# Designing a nanobody against a Mesorhizobium DUF982 protein

The target was a DUF982 domain-containing protein from Mesorhizobium.

Target sequence, possibly one domain of the protein: MTDRKSFDSPVKLQVGGDKTLRTVKSVEGACEVLIDWPHARRGPFYQSAREVVEAAIAGTATPQQAREAFAALAAHAGVIVDE

Starting nanobody, numbered sequentially along the chain: QVQLVESGGGSVQAGGSLRLSCAASGNSFSIINAGWFRQAPGKEREGVAALVAANGASYYADSVKGRFTVSLDNAKNTVYLQMNSLKPEDTALYYCAAYIKTRYSDSGEPEYKFYWGQGTQVTVSA

Modelled complex:
């Protein structure tokens, strides 16, 4: 990987019981969210997001591909913010 | 706006097969990720299968691996779920879902939205 794995645009999430806004700007940021993803909610969309994010860390997928897979997971989970 | 419409549900005996279809319709869009979820009475909705449109990679819940196959026909904007070796435990309302990109934006930037279908019932008798 190079020093930069930034998304073209951030993925904004509302997490926790107080719906705190989290702004994810990079492949590494997405990876941090996935590490803490609830175990009981690690279904097929989580599996796809994890694999594409890992591929982007390894340089075999682009940061934008990782953004799309991660955002799809967040959107289906109902935590994504439209901004 | 994009609309997802499922079809192909029904009743079948254990060991049987069904193929679900989910047709996406609307103006100028592309499917980014698509998948199937299911919900049995009294249970939480669970993910069944997911597909990444860019490379065709597919992912499955452990309970359906080897029996179910998700696929996408980009020309028809239709997502399929082939369900083989069905068990009574597979009885549920099945939902199609998709993360979809459009080109409609004031700035010309793509916009993304997650869509759910209304569901199709699958009933598997012992």
């Amino acid at each position: 990987m190079t020093d930069r794995k930034s998304f073209d645009s951030p993925v904004k999430l509302q997490v926790g019981g107080d719906k705190t806004l989290r702004t994810v700007k990079s492949v590494e940021g997405a990876c941090e969210v996935l590490i803490d993803w609830p175990h009981a909610r690690r279904g097929p969309f989580y599996q796809s997001a994890r694999e594409v994010v890992e591929a982007a860390i390894a340089g075999t997928a682009t940061p934008q591909q990782a953004r799309e897979a991660f955002a799809a997971l967040a959107a289906h989970a109902g935590v994504i913010v439209d901004e | 706006q994009v609309q997802l419409v499922e079809s192909g549900g029904g009743s079948v005996q254990a060991g049987g097969s069904l193929r679900l279809s989910c047709a996406a319709s609307g103006n100028s869009f592309s499917i980014i990720n698509a998948g199937w979820f299911r919900q049995a009475p009294g249970k939480e909705r669970e993910g069944v299968a997911a597909l990444v449109a860019a490379n065709g990679a597919s992912y499955y819940a452990d309970s359906v691996k080897g029996r179910f196959t998700v696929s996408l026909d980009n020309a028809k904007n239709t997502v399929y779920l082939q369900m083989n070796s069905l068990k009574p435990e597979d009885t549920a309302l099945y939902y199609c879902a998709a993360y979809i990109k459009t080109r409609y934006s004031d700035s010309g930037e793509p916009e993304y939205k997650f869509y759910w279908g209304q569901g199709t019932q699958v009933t598997v008798s012992a």

All structures and outcomes below were predicted computationally, and none was tested by experiment.

## Round 1

The first round changed the binder's glycine 35 to tryptophan and phenylalanine 114 to tyrosine. Gly35, in CDR1, grazed the target's Phe45, while Phe114, in CDR3, rested against target Phe45, Ala75 and His76.

The pair left the predicted hold on the target much looser than that of the starting design, which was kept. No reliable binding arrangement emerged. Tryptophan may have crowded Phe45, or the new hydroxyl may have suited a largely nonpolar site poorly.

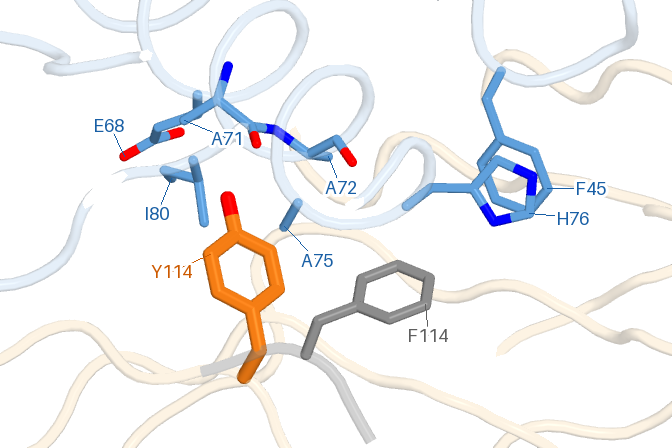
Binder phenylalanine 114 to tyrosine near target Phe45, Ala75 and His76, with the old side chain gray, the new one orange and target residues blue. In every panel, a dashed line is a polar contact in that particular model; only those that persist from model to model count as bonds in the text.

## Round 2

Two CDR3 mutations came next: tyrosine 99 to glycine and phenylalanine 114 to aspartate. Tyr99 lay across the target's helical Ala71, Ala72 and Ala75, and Phe114 met Phe45, Ala75 and His76.

Relative to the starting design, they greatly weakened the predicted association and were discarded. The variant could not be placed with confidence. Alanines offer a low, nonpolar surface that flat rings cover well, so losing both rings and introducing a charge probably cost too much.

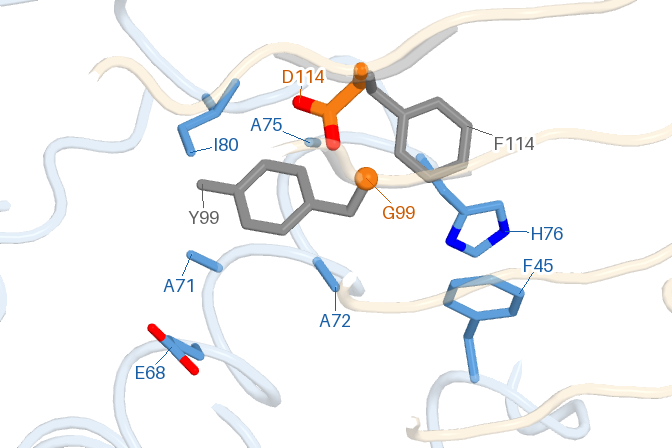
Binder tyrosine 99 to glycine and phenylalanine 114 to aspartate, overlaid on the earlier pose near target Phe45, Ala71, Ala72, Ala75 and His76.

## Round 3

In CDR2, tyrosine 59 was changed to glutamine. The tyrosine sat against target Pro44, Gln47, Ser48 and Glu51 and hydrogen-bonded to Glu51.

With glutamine, predicted binding appeared diminished, so tyrosine stayed. Gln59 kept the hydrogen bond and still met Pro44, Gln47 and Ser48, but it no longer packed against Glu51. The backbone hydrogen bond from binder Tyr60 to target Gln47 also disappeared. The ring's broad surface seemed to matter in addition to its polar tip.

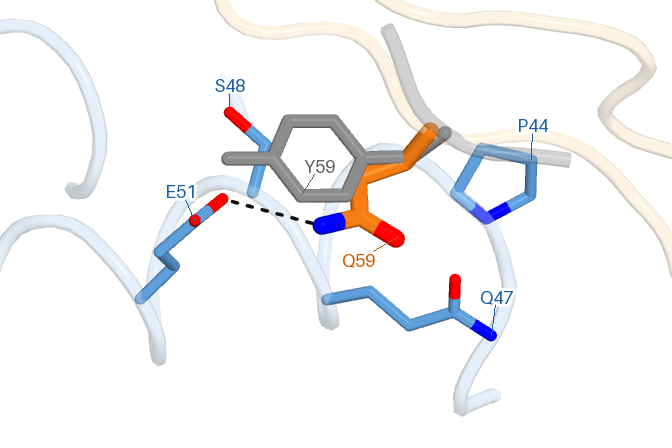
Binder tyrosine 59 to glutamine beside target Pro44, Gln47, Ser48 and Glu51.

## Round 4

This round changed isoleucine 32 to leucine in CDR1, where the isoleucine leaned on target Glu68.

I would call the mutation about neutral for predicted binding, and it was not adopted. Leucine made the same contact, as might be expected of a side chain equal in size and similarly nonpolar. Binder Tyr112 lost its hydrogen bond to Glu68 without an evident penalty.

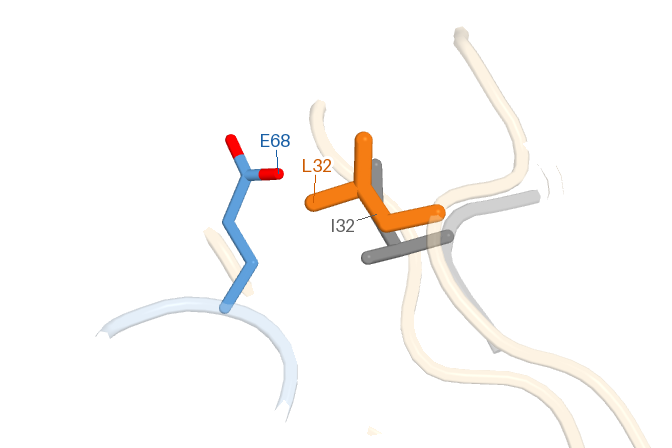
Binder isoleucine 32 to leucine next to target Glu68.

## Round 5

Four binder mutations arrived together: glycine 35 to leucine, valine 52 to leucine, tyrosine 59 to lysine and tyrosine 99 to leucine. Gly35 and Val52 only brushed target Phe45 and Ser48, respectively. Tyr59 covered the target patch from Pro44 to Glu51, and Tyr99 covered the alanines.

Following these changes, predicted binding was sharply reduced, and the starting design remained the best so far. No dependable complex was obtained. Losing two well-packed rings was a plausible cause, although added bulk at 35 or 52 could have contributed.

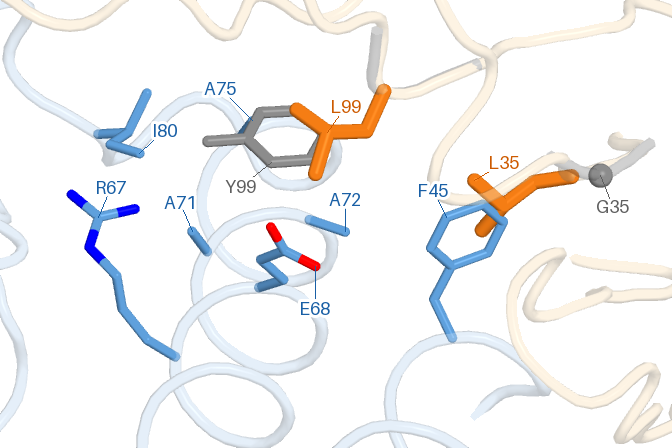
Binder tyrosine 99 to leucine and glycine 35 to leucine, overlaid on the earlier pose near target Phe45, Ala71, Ala72 and Ala75.

## Round 6

The mutation here was alanine 34 to leucine, at a CDR1 position in marginal contact with target Phe45.

It left the modelled hold on the target about as it was and was not carried forward. Leucine hardly reached Phe45 either, which suggested that extra bulk here was not directed into the interface.

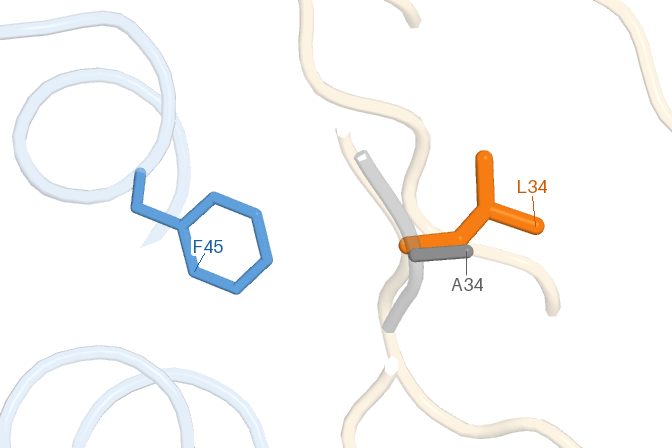
Binder alanine 34 to leucine near target Phe45.

## Round 7

The binder's isoleucine 32 was changed to tyrosine and phenylalanine 114 to tryptophan. Ile32 touched target Glu68, and Phe114 sat among Phe45, Ala75 and His76.

Compared with the best design so far, the pair weakened the computed association severely and was dropped. The variant's position on the target was uncertain. Both side chains grew, so crowding was a reasonable guess, but neither could be singled out.

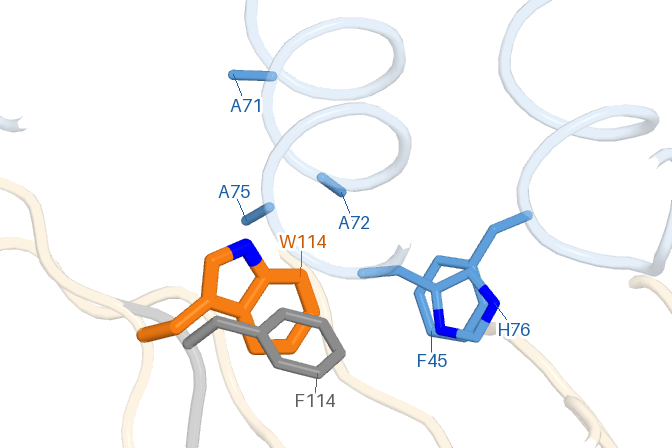
Binder phenylalanine 114 to tryptophan among target Phe45, Ala71, Ala72, Ala75 and His76.

## Round 8

This round combined tyrosine 59 to phenylalanine with tyrosine 99 to leucine. Binder Tyr59 packed around target Pro44 and hydrogen-bonded to Glu51, while Tyr99 lay on Ala71, Ala72 and Ala75.

In their presence, predicted binding appeared greatly diminished, and both tyrosines were retained. No trustworthy pose resulted. Phenylalanine lacks the hydroxyl that reached Glu51, and leucine lacks a flat face for the alanines, so either loss might have been responsible.

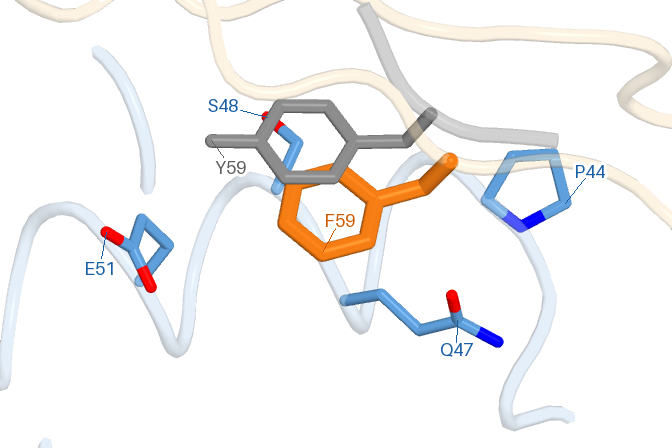
Binder tyrosine 59 to phenylalanine beside target Pro44, Gln47, Ser48 and Glu51.

## Round 9

The sole mutation was tyrosine 59 to serine, replacing the binder ring that touched target Pro44, Gln47, Ser48 and Glu51.

I would call it a heavy loser for predicted binding, and it was rejected. The variant found no convincing seat on the target. Serine has a hydroxyl but is probably too short to cover this patch or reach Glu51. That would explain why the longer glutamine did less harm.

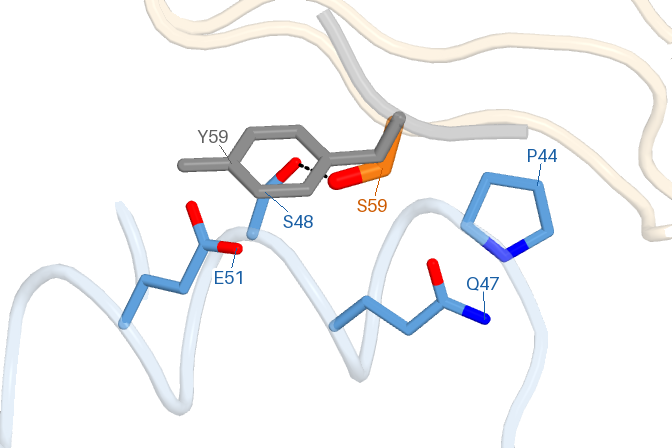
Binder tyrosine 59 to serine with target Pro44, Gln47, Ser48 and Glu51.

## Round 10

In CDR3, tyrosine 112 was changed to phenylalanine. The tyrosine both packed against target Glu68 and hydrogen-bonded to it.

After this mutation, predicted binding was strongly reduced, so the starting design stood. Phe112 scarcely contacted Glu68. The hydroxyl probably helped to seat the ring on this polar part of the target. Round 4 had lost the hydrogen bond harmlessly, so that bond alone was unlikely to be the whole explanation.

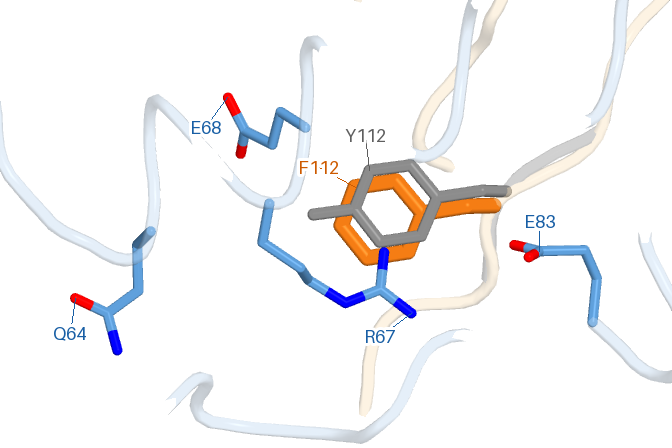
Binder tyrosine 112 to phenylalanine near target Gln64, Arg67, Glu68 and Glu83.

## Round 11

The binder's valine 52 was changed to asparagine, at a CDR2 position that just reached target Ser48.

The mutation left the predicted hold tighter, and this variant became the best design so far. Asn52 lightly touched the target's Ser48, Val52 and Ala69, while binder Lys101 gained a salt bridge to target Glu68. A small amide may have suited the neighborhood of the serine better than a nonpolar branch, and the new charge pair may also have helped.

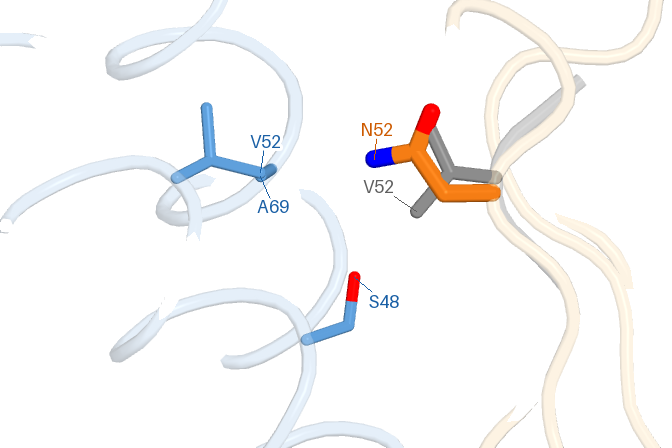
Binder valine 52 to asparagine near the target's Ser48, Val52 and Ala69.

## Round 12

On the Asn52 design, tyrosine 104 was changed to leucine and aspartate 106 to tyrosine. Neither CDR3 residue was in sustained contact with the target.

Relative to the best design so far, the pair strengthened the predicted association, and both were kept. The new residues also stayed clear of the target, so contacts did not explain the gain. An effect on loop shape was possible.

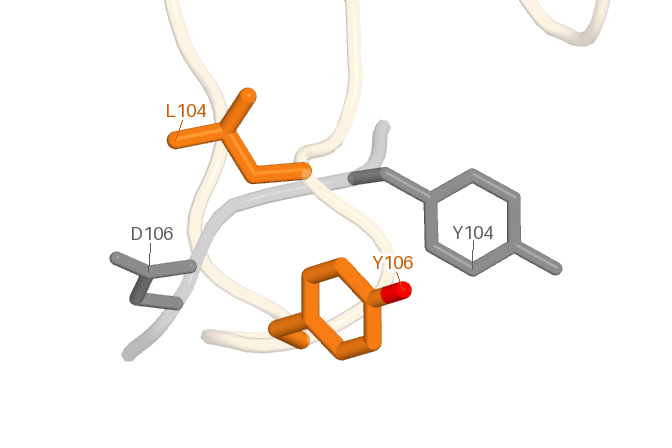
Binder tyrosine 104 to leucine and aspartate 106 to tyrosine, with no target residue close enough to draw.

## Round 13

This round changed isoleucine 32 to leucine and asparagine 33 to threonine in CDR1, along with threonine 102 to arginine and proline 110 to valine in CDR3. Ile32 touched target Glu68. Asn33 lay against target Phe45 and Ala72 and, in this design, hydrogen-bonded to Ser48. Thr102 and Pro110 had no lasting target contacts.

With all four present, predicted binding appeared enhanced, and the set was carried forward. Leu32 still met Glu68, while Thr33 kept the Phe45 contact without the hydrogen bond. Arg102 and Val110 remained off the interface, but binder Tyr112 gained packing against target Glu83. A shift in CDR3 may have helped, though no single mutation could be credited.

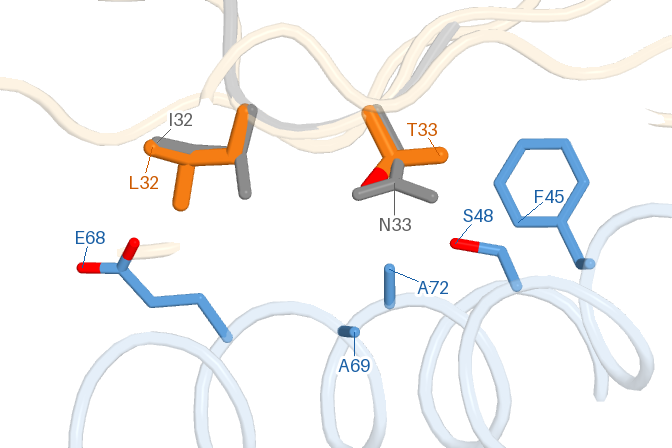
Binder asparagine 33 to threonine and isoleucine 32 to leucine near target Phe45, Ser48, Glu68 and Ala72.

## Round 14

The binder's tyrosine 59 was changed to glutamine and tyrosine 112 to arginine. Tyr59 held its usual patch from target Pro44 to Glu51. Tyr112 now hydrogen-bonded to target Gln64 and rested on Glu68 and Glu83.

I would judge the pair a major loser for predicted binding, and neither was kept. The nanobody adopted a different pose, with Gln59 against target Gly43 and Pro44, and Arg112 in a salt bridge with Glu51. The two tyrosines had probably helped to fix the original orientation.

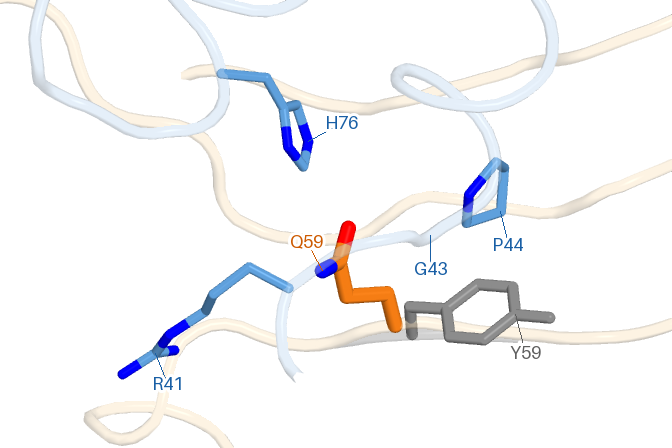
Binder tyrosine 59 to glutamine near target Arg41, Gly43, Pro44 and His76, with the old binder overlaid on the new pose.

## Round 15

Two CDR3 residues without persistent target contacts were changed: arginine 103 to valine and lysine 113 to tyrosine.

Following these mutations, predicted binding was enhanced, giving a new best design so far. Neither replacement settled against the target, so direct contacts offered no explanation. The changes might have influenced how the loop presented its neighboring residues, including Tyr112 and Phe114.

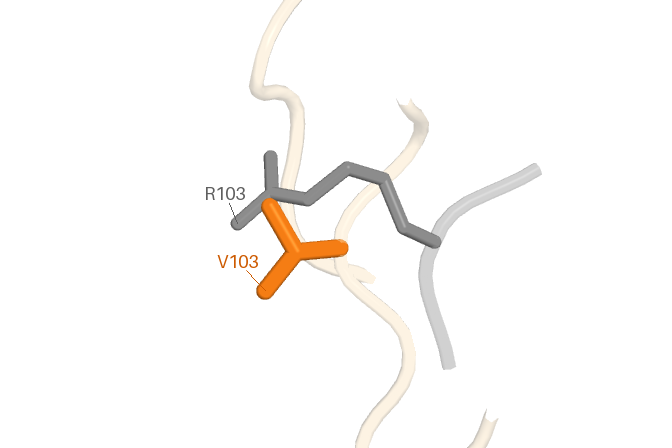
Binder arginine 103 to valine, with no target residue near enough to show.

## Round 16

The binder received threonine 33 to glutamate, alanine 50 to leucine, tyrosine 59 to serine and phenylalanine 114 to tryptophan. Thr33 touched target Phe45 and Ala72, and Ala50 sat against Pro44 and Phe45. Tyr59 spanned Pro44 to Glu51, while Phe114 met Phe45, Ala75 and His76.

Together they left the predicted hold far looser and were discarded. No credible docking arrangement was found. Serine 59 had been very damaging alone in round 9, and added charge and bulk around Phe45 may have compounded the harm.

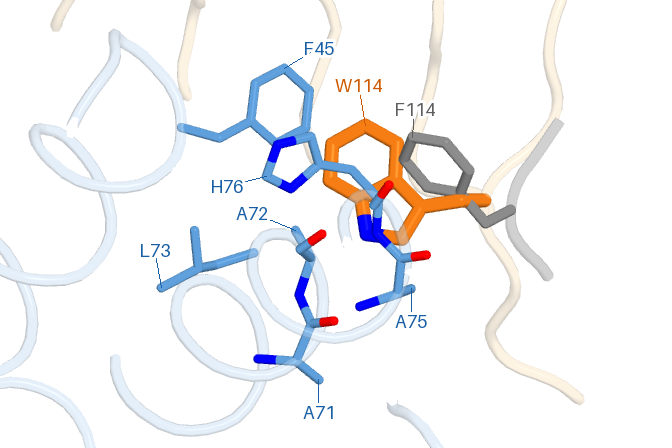
Binder phenylalanine 114 to tryptophan, overlaid on the earlier pose near target Phe45, Ala72, Ala75 and His76.

## Round 17

This round changed leucine 32 to isoleucine and tyrosine 112 to aspartate. Binder Leu32 touched target Glu68. Tyr112 hydrogen-bonded to target Gln64 and Glu68 and packed against Arg67, Glu68 and Glu83.

Relative to the round 15 design, the pair greatly weakened the predicted association and was set aside. Ile32 still met Glu68, but Asp112 had only a salt bridge to Arg67. Binder Asn52 also lost a hydrogen bond it had acquired to target Ser48. Since isoleucine and leucine had earlier seemed interchangeable at 32, the likelier cause was replacing a broad ring with a short acid near two glutamates.

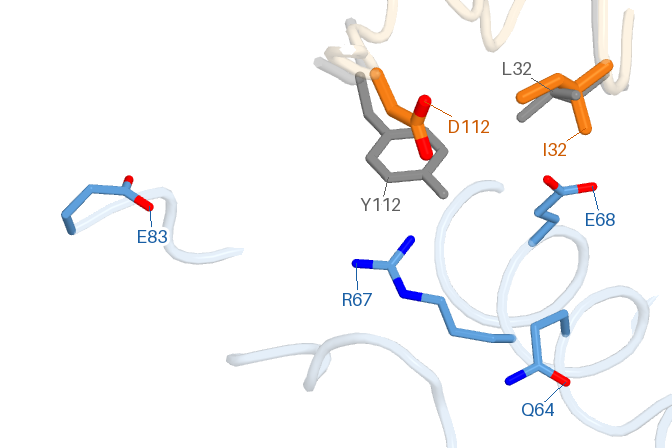
Binder tyrosine 112 to aspartate and leucine 32 to isoleucine near target Gln64, Arg67, Glu68 and Glu83.

## What this target wanted

The best design overall came from round 15 and carried the mutations of rounds 11, 12, 13 and 15. It was predicted to bind far better than the start, with a confidently modelled interface.

Final nanobody: QVQLVESGGGSVQAGGSLRLSCAASGNSFSILTAGWFRQAPGKEREGVAALNAANGASYYADSVKGRFTVSLDNAKNTVYLQMNSLKPEDTALYYCAAYIKRVLSYSGEVEYYFYWGQGTQVTVSA

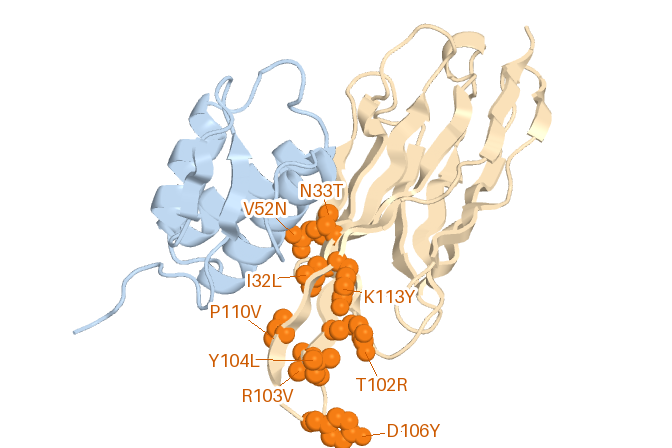
The whole final complex, with the target pale blue, the binder pale orange and side chains that differ from the start as orange spheres.

The predictions favored keeping the binder's aromatic residues on the target's helices. Tyr59 supplied a ring for the Pro44 patch and a hydroxyl for Glu51, beside the backbone hydrogen bond from Tyr60 to Gln47. Tyr112 likewise combined packing with hydrogen bonds, around target Gln64 and Glu68. Tyr99 covered the target's alanines and finally hydrogen-bonded to Glu83, while Phe114 and framework Phe37 met Phe45 and His76. The case for Tyr99 and Phe114 was less direct, because neither was mutated alone.

Around these rings, the favored binder had small residues at 33, 35 and 50 near target Phe45, leucine or isoleucine at 32, Asn52 for target Ser48, and Lys101 opposite Glu68. The predictions argued against replacing Tyr59 or Tyr112, even when a new salt bridge resulted, and against combinations that added bulk or charge around Phe45. They favored leaving that core intact and varying its polar edge and the CDR3 positions outside the interface.